The target was the immunity protein 35 domain-containing protein from Pseudonocardiaceae, or possibly one domain of it.

Target sequence: MELADARTIAQGMLAEIDSPDEPLTLVPAEQVVDIGWAWVFAYTTVRWSTGAADAAPPPGGGPIVVVKDLGRAWMMLGSRDYDEQLAEFAARYGYS

Starting nanobody (VHH), numbered sequentially along the chain: QVQLQESGGGLVQAGGSLRLSCAASGSELKIINSDWDRQAPGKQRELVATILRGGRANYADSVKGRFTISRDNAKNTVYLQMNSLKPEDTAVYYCNAYIKDKDGNLGKYWGQGTQVTVSS

Predicted structure:
């Protein structure tokens, strides 16, 4: 699955937590992490991304994972180590 | 609390069909994405089909053209229609879903699995 298609999926996921009062945006393409079997999208508030002096930091939720195989997607838990979450998923499905 | 319940598994002859259901129970929930996986004895769990937000579906090459994933949002249920079944399709089938609950919390949930056995 190409990055552009995966980004469309990630934007759909982000829309579920977005609000007009604090719009969210995915990180630019150069900050997207390719882990081989998935694309990992961080996100932030628009206000934070543009450097607004009074912007709140981004929410504590984890990045969005889009698996290259068939585009399975979810947000990781911010309360757990991200690499451990990715490794657990990879082990479950035999990804490397 | 959100729970996923699979049903529709069983024993079927090669060439036959089964329809699996995965019902999400709970008040005022929204299924965002859902998947069907399978695991045969001694094998890794594999992704079979996924249905995304907005209804886009994708399939593993091994089932493409034979299996159809679908959803009924009013019933919070995901289906896997399995046609032209082969002995190679024998596995435990697991439903997974990424769900937004009544309070807006997002979570990933797994069902307990349903056995599908295809005899030659």
């Amino acid at each position: 699955m190409e990055l552009a298609d995966a980004r469309t999926i990630a934007q759909g996921m982000l829309a579920e937590i977005d609000s007009p009062d604090e719009p969210l945006t995915l990180v630019p393409a150069e900050q997207v992490v390719d882990i081989g079997w998935a694309w990992v999208f961080a996100y932030t508030t628009v206000r934070w991304s543009t450097g607004a002096a009074d912007a709140a930091p981004p929410p504590g939720g984890g990045p969005i994972v889009v698996v290259k195989d068939l585009g399975r997607a979810w947000m990781m838990l911010g309360s757990r180590d991200y690499d451990e979450q990715l490794a657990e998923f990879a082990a479950r499905y035999g990804y490397s | 609390q959100v729970q996923l319940q699979e049903s529709g598994g069983g024993l079927v002859q090669a060439g036959g069909s089964l329809r699996l259901s995965c019902a999400a129970s709970g008040s005022e929930l929204k299924i965002i994405n859902s998947d069907w996986d399978r695991q045969a004895p001694g094998k890794q769990r594999e992704l079979v089909a996924t249905i995304l937000r907005g209804g886009r579906a994708n399939y593993a090459d091994s089932v493409k053209g034979r299996f159809t994933i679908s959803r009924d949002n009013a019933k919070n249920t995901v289906y896997l229609q399995m046609n032209s079944l082969k002995p190679e399709d024998t596995a435990v089938y697991y439903c997974n879903a990424y769900i937004k609950d009544k309070d807006g919390n997002l979570g990933k949930y797994w069902g307990q699995g349903t056995q599908v056995t295809v005899s030659s």

All structures and binding effects described here were predicted by computation, not measured.

## Round 1: D35E + Y98F

The binder with D35E + Y98F was predicted to bind far less avidly than the current lead, the starting design. Binder D35, in CDR1, had packed against target R72 and formed a salt bridge with it. Binder Y98, in CDR3, had rested on target M13, W74 and M75 and hydrogen-bonded to the M75 backbone. The edits lengthened the acid and removed the ring's hydroxyl, but the variant had no reliable pose, and their effects could not be separated.

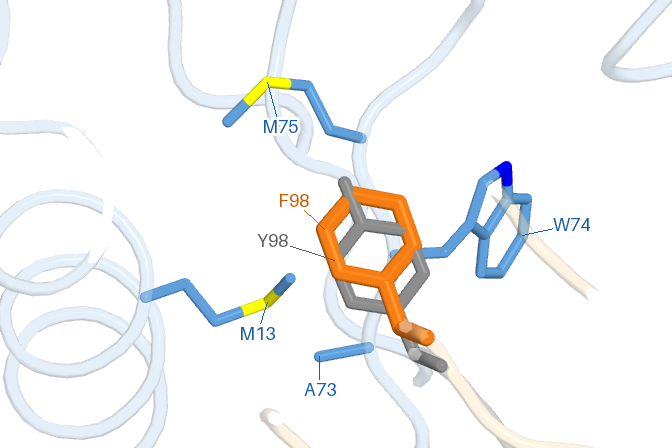
Y98F is shown beside target M13, A73, W74 and M75, with the old side chain gray, the new one orange and target residues blue. Throughout, dashed lines are the polar contacts of just the one model drawn; the text follows the consensus of the predictions, so the two can differ.

## Round 2: D35T + Y98M

D35T + Y98M gave a far weaker predicted hit than the current lead. Threonine removed the charge that had paired with target R72, while methionine replaced the tyrosine near target M13 and W74 with a flexible, nonpolar chain. No dependable complex emerged, and either edit could have been responsible.

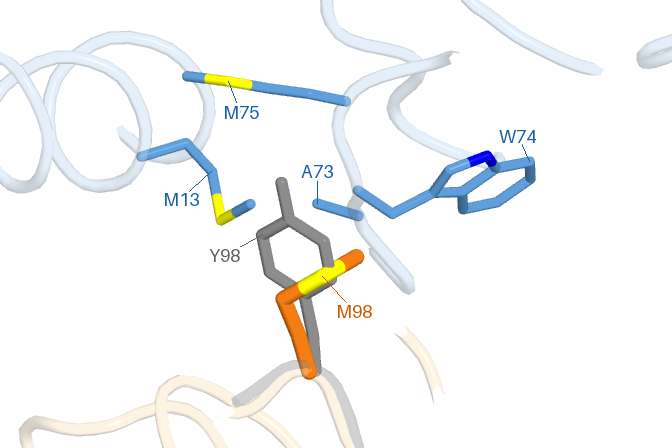
Y98M is shown with target M13, A73, W74 and M75, the variant laid onto the earlier design's pose.

## Round 3: D35W

When D35W was introduced, the computed verdict for binding was severe impairment. A large, uncharged indole replaced the small acid facing target R72, and the binder could no longer be placed with confidence. The loss of the salt bridge, the added bulk or both may have been the cause.

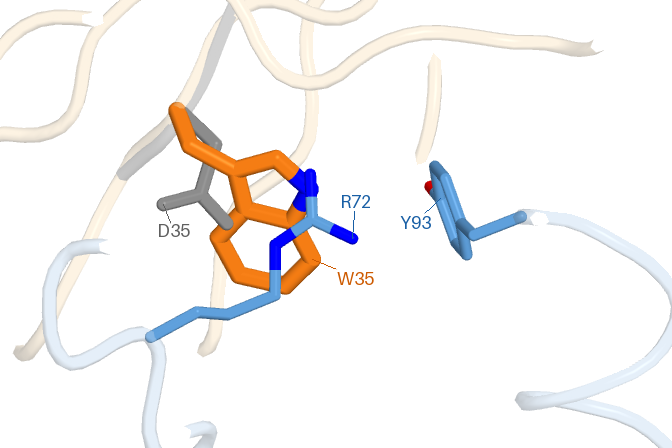
D35W is shown with target R72 and Y93, the variant laid onto the earlier design's pose.

## Round 4: N58T + K100H

The binder with N58T + K100H was expected to bind much less avidly than the current lead. Binder N58, in CDR2, had packed on target loop residue L70 and hydrogen-bonded to its backbone. Binder K100, in CDR3, had engaged the helical target residue E16 through a salt bridge and a backbone hydrogen bond. Both replacements have shorter reach, and histidine is mostly uncharged, so either anchor may have failed. The resulting pose was too uncertain to tell.

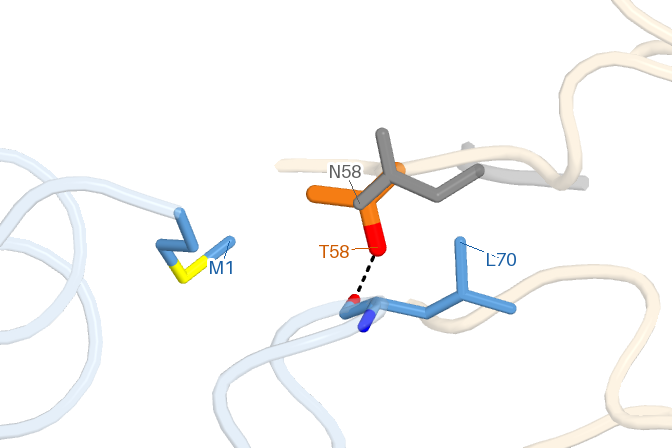
N58T is shown with target M1 and L70.

## Round 5: D35E

D35E alone made a far weaker hit than the current lead in the prediction. It kept the negative charge opposite target R72, yet left no trustworthy pose. An extra methylene was thus enough to do the damage, suggesting that the position of the carboxylate mattered as well as its charge.

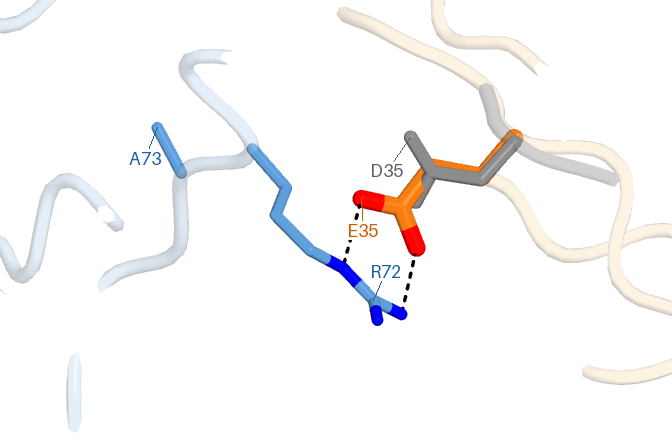
D35E is shown with target R72 and A73.

## Round 6: L106E

With L106E introduced, the predicted verdict was a large impairment. Binder L106, in CDR3, had lain against target I17 and M75, and the variant found no convincing pose. Glutamate probably suited this nonpolar patch poorly, since burying a charge is costly and the acidic target E16 lay nearby.

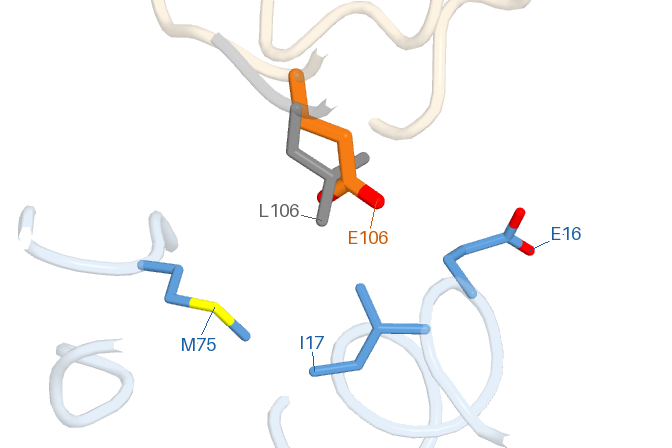
L106E is shown with target E16, I17 and M75.

## Round 7: Y98I

The binder with Y98I was predicted to bind less avidly than the current lead, a plain but smaller setback than the preceding ones. Isoleucine offered hydrophobic surface to target M13, W74 and M75, but its side chain could not hydrogen-bond to the target backbone. With no reliable pose, it could only be inferred that nonpolar packing alone was insufficient here.

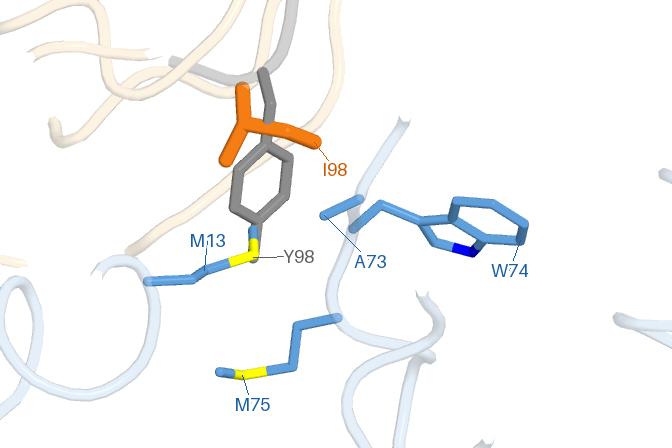
Y98I is shown with target M13, A73, W74 and M75.

## Round 8: Y98W

Y98W yielded a much weaker computed hit than the current lead, and its placement on the target was uncertain. Tryptophan retained an aromatic ring and a hydrogen-bond donor, but may have been too large for the space by target M13 and W74, or unable to direct that donor at the backbone.

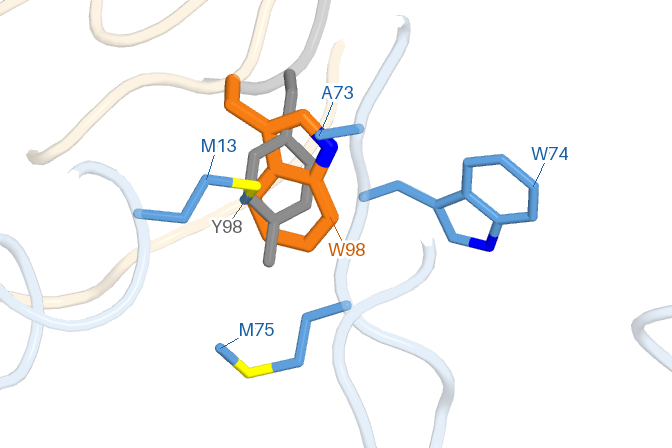
Y98W is shown with target M13, A73, W74 and M75.

## Round 9: D35M

On introducing D35M, the modelled verdict was again severe impairment, with no settled pose. Methionine could in principle pack along target R72, but could not balance its charge. Together with the glutamate and tryptophan results, this suggested that binder position 35 needed a side chain both short and acidic.

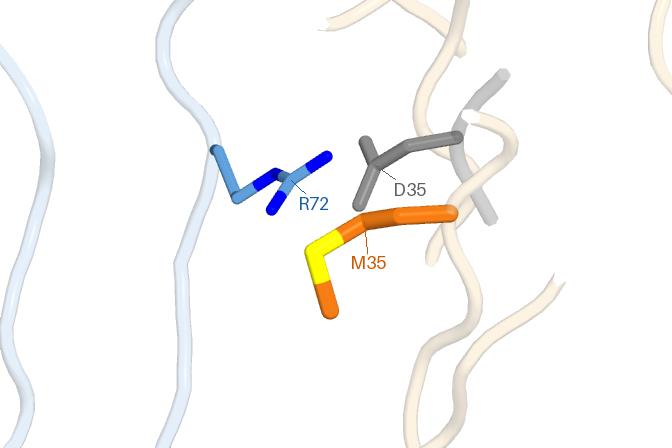
D35M is shown with target R72.

## Round 10: N33Y

The binder with N33Y was expected to bind far less avidly than the current lead. Binder N33, in CDR1, had hydrogen-bonded to the backbone of A73 in a target strand. The variant could not be positioned reliably, perhaps because a bulky ring did not fit where a small polar group had approached the main chain.

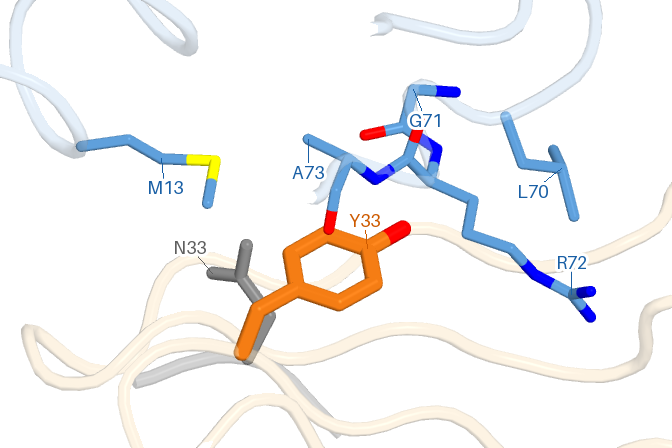
N33Y is shown with target M13, L70, G71, R72 and A73.

## Round 11: N33D

N33D produced a stronger predicted hit than the current lead. Binder residue 33 exchanged its hydrogen bond to the target A73 backbone for a salt bridge with target R72, and the pose shifted. Binder D35 stopped packing on R72 and instead packed against and hydrogen-bonded to target Y93. The binder's framework residue D37 lost its salt bridge to R72 and its hydrogen bond to Y93, pairing instead with target R92.

Aspartate probably helped by adding negative charge near the target's arginines without adding bulk. N33D was carried forward.

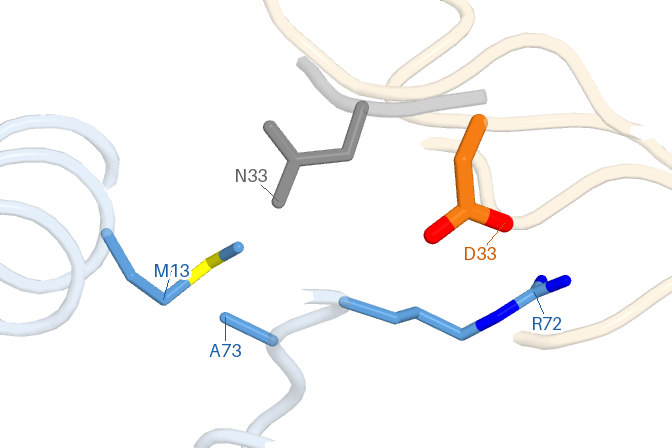
N33D is shown with target M13, R72 and A73.

## Round 12: K30R + K108E

When K30R + K108E was introduced, the computed verdict was improvement over the current lead. In binder CDR1, R30 kept the salt bridge that lysine had made with target E16. In CDR3, K108 had hydrogen-bonded to target Y93 but sat close to the like charge of target R72, whereas E108 formed a salt bridge with that arginine.

The pose shifted again. Binder D35 left Y93 and resumed packing on R72, binder D37 recovered its bonds to R72 and Y93, and binder D33 lost its salt bridge. Turning repulsion into attraction at position 108 was a plausible explanation for the gain, but neither edit was tested alone. Both were carried forward.

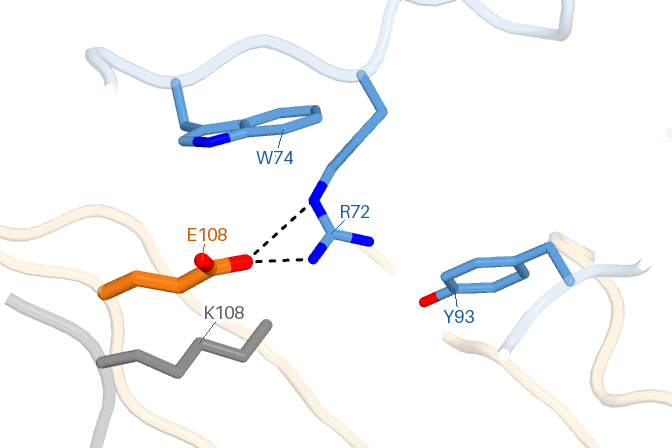
K108E is shown with target R72, W74 and Y93.

## Round 13: G107E

The binder with G107E was predicted to bind far less avidly than the current lead. Binder G107, in CDR3, had made no persistent contact, and the glutamate only grazed target L77. The binder nevertheless moved. Its R30 and I32 lost contact with target E16, and its D37 lost the salt bridge to target R72, while its D33, T50 and L52 gained packing on target W74, R72 and M13, respectively.

The lost charge pairs may have outweighed the new packing, although the contacts did not explain why the edit moved the binder.

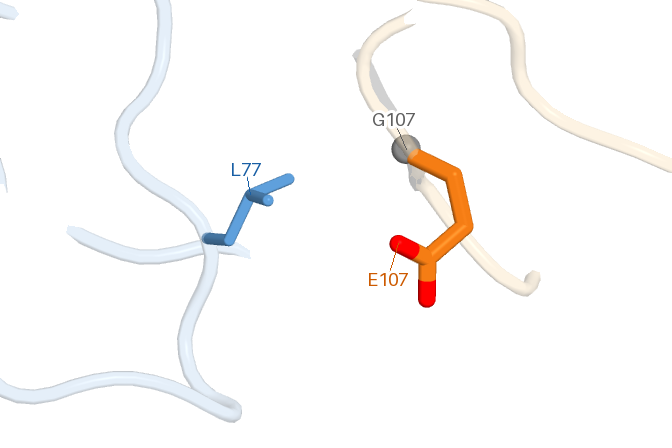
G107E is shown with target L77, the old binder laid onto the new pose.

## Round 14: Y98N

Y98N gave a far stronger predicted hit than the current lead. Binder Y98 had packed on target M13 and W74 and hydrogen-bonded to the M75 backbone. Asparagine kept the M13 contact and bonded to the backbone of target A73 instead. Binder E108 now packed on W74, and binder L106 gained contact with M13 while leaving target E16 and M75. Binder R56 lost its salt bridge with target D5.

A compact amide apparently satisfied the target strand's backbone while leaving room for neighbouring side chains. That would fit the poorer results with nonpolar isoleucine and bulky tryptophan, although those were tested on the starting design. Y98N was carried forward.

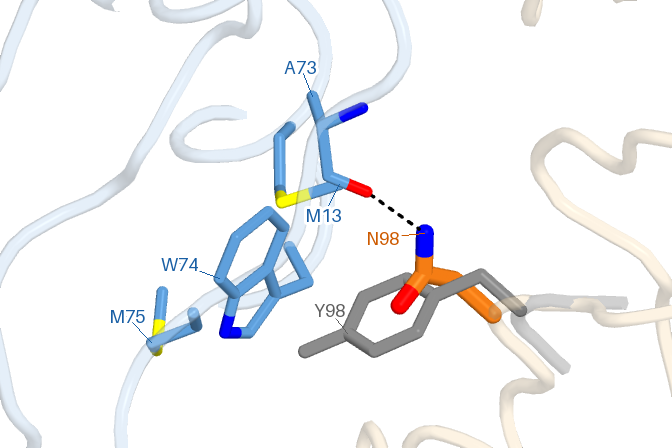
Y98N is shown with target M13, A73, W74 and M75.

## Round 15: L29I + D103R

With L29I + D103R introduced, the predicted verdict was essentially no change. Neither binder position 29, in CDR1, nor 103, in CDR3, touched the target consistently before or after. Even a charge reversal seemed to matter little away from the interface, and the current lead was retained.

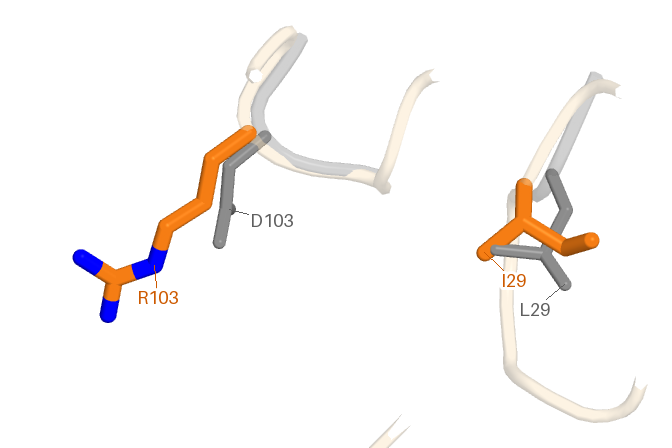
L29I + D103R is shown, with no target residue close enough to be drawn.

## Round 16: L29I

The binder with L29I alone was expected to bind about as avidly as the current lead. The edit swapped one hydrophobic isomer for another, and neither engaged the target. Its neutrality suggested that the previous round had not concealed opposing effects, and it was not kept.

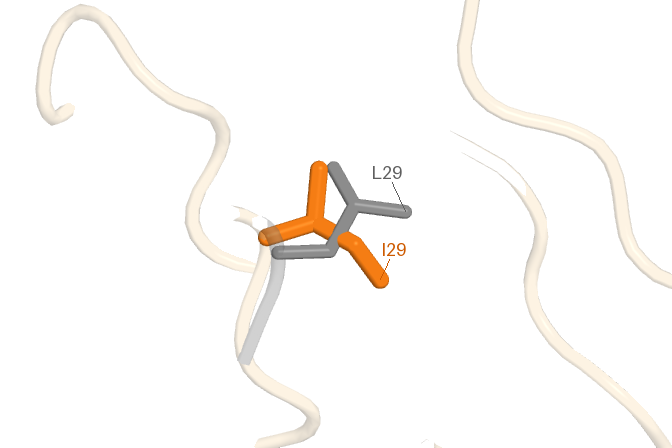
L29I is shown, with no target residue near enough to appear.

## Round 17: D103R + G107E

D103R + G107E made a computed hit comparable to the current lead and was not adopted. Neither new side chain made lasting contact with the target, although the binder's framework residue W110 gained packing on target R92 and Y93. G107E had been very damaging in round 13, so its effect evidently depended on context. Either Y98N or D103R could have accounted for the difference.

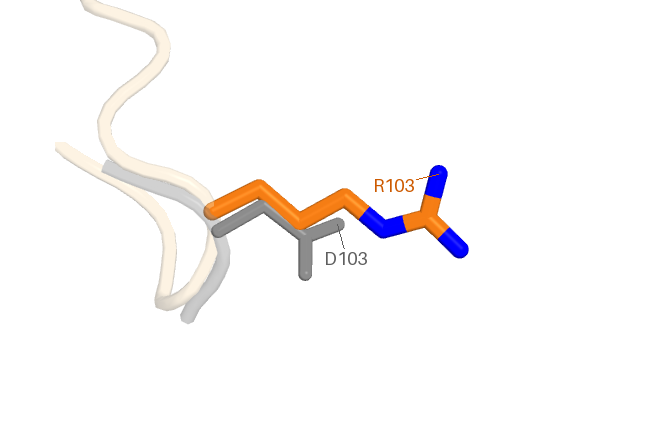
D103R is shown, with no target residue within drawing distance.

## Round 18: R56K

When R56K was introduced, the modelled verdict was no appreciable change. Binder R56, in CDR2, had already lost its salt bridge to target D5 and only brushed target I9. Lysine kept the charge and made no regular contact, so there was probably little to lose. The current lead stood.

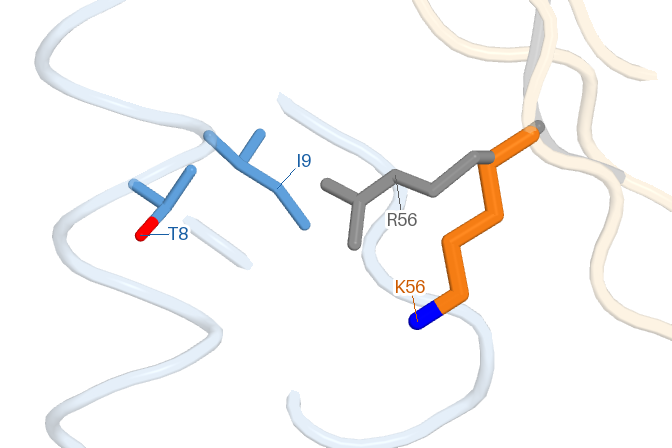
R56K is shown with target T8 and I9.

## The final design and what the target favored

The best design was that of round 14, carrying K30R + N33D + Y98N + K108E. It had a confidently modelled interface and was predicted to bind far better than the starting nanobody.

Final sequence: QVQLQESGGGLVQAGGSLRLSCAASGSELRIIDSDWDRQAPGKQRELVATILRGGRANYADSVKGRFTISRDNAKNTVYLQMNSLKPEDTAVYYCNANIKDKDGNLGEYWGQGTQVTVSS

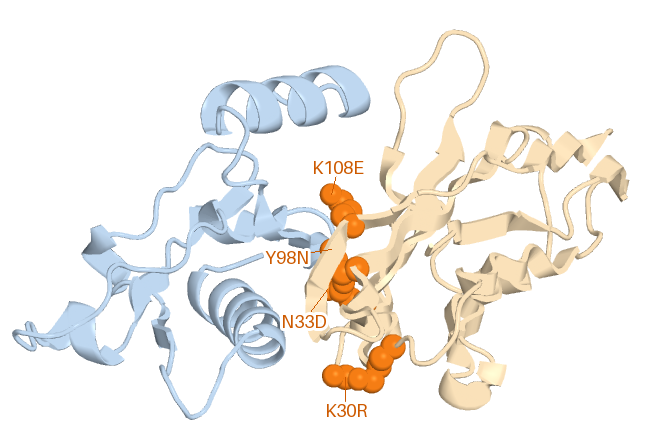
The whole final complex is shown with the target pale blue, the binder pale orange and the side chains that differ from the start as orange spheres.

The predictions favored acidic side chains around target R72, which paired with binder D35, D37 and E108. Position 35 preferred aspartate over even glutamate. Aspartate was also favored at binder position 33, although its salt bridge did not persist. Target E16 called for the opposite charge, supplied by binder R30, R53 and K100.

Between these charged sites, the predictions favored a small polar residue at binder position 98, where asparagine bonded to the target A73 backbone, and a hydrophobic one at 106, where leucine covered target M13 and I17. Binder T50 and N58 bonded to the target L70 backbone, L52 packed on target I9, and framework residues R45 and L47 rested against target Y93, though none of these was tested individually.

The changes to avoid were longer or uncharged side chains at binder position 35, bulky rings at 33, tryptophan or isoleucine at 98 and an acid at 106. Replacing N58 and K100 together was also disfavored, and glutamate at 107 carried a risk that depended on context. The edits tried at 29, 56 and 103 offered no predicted gain.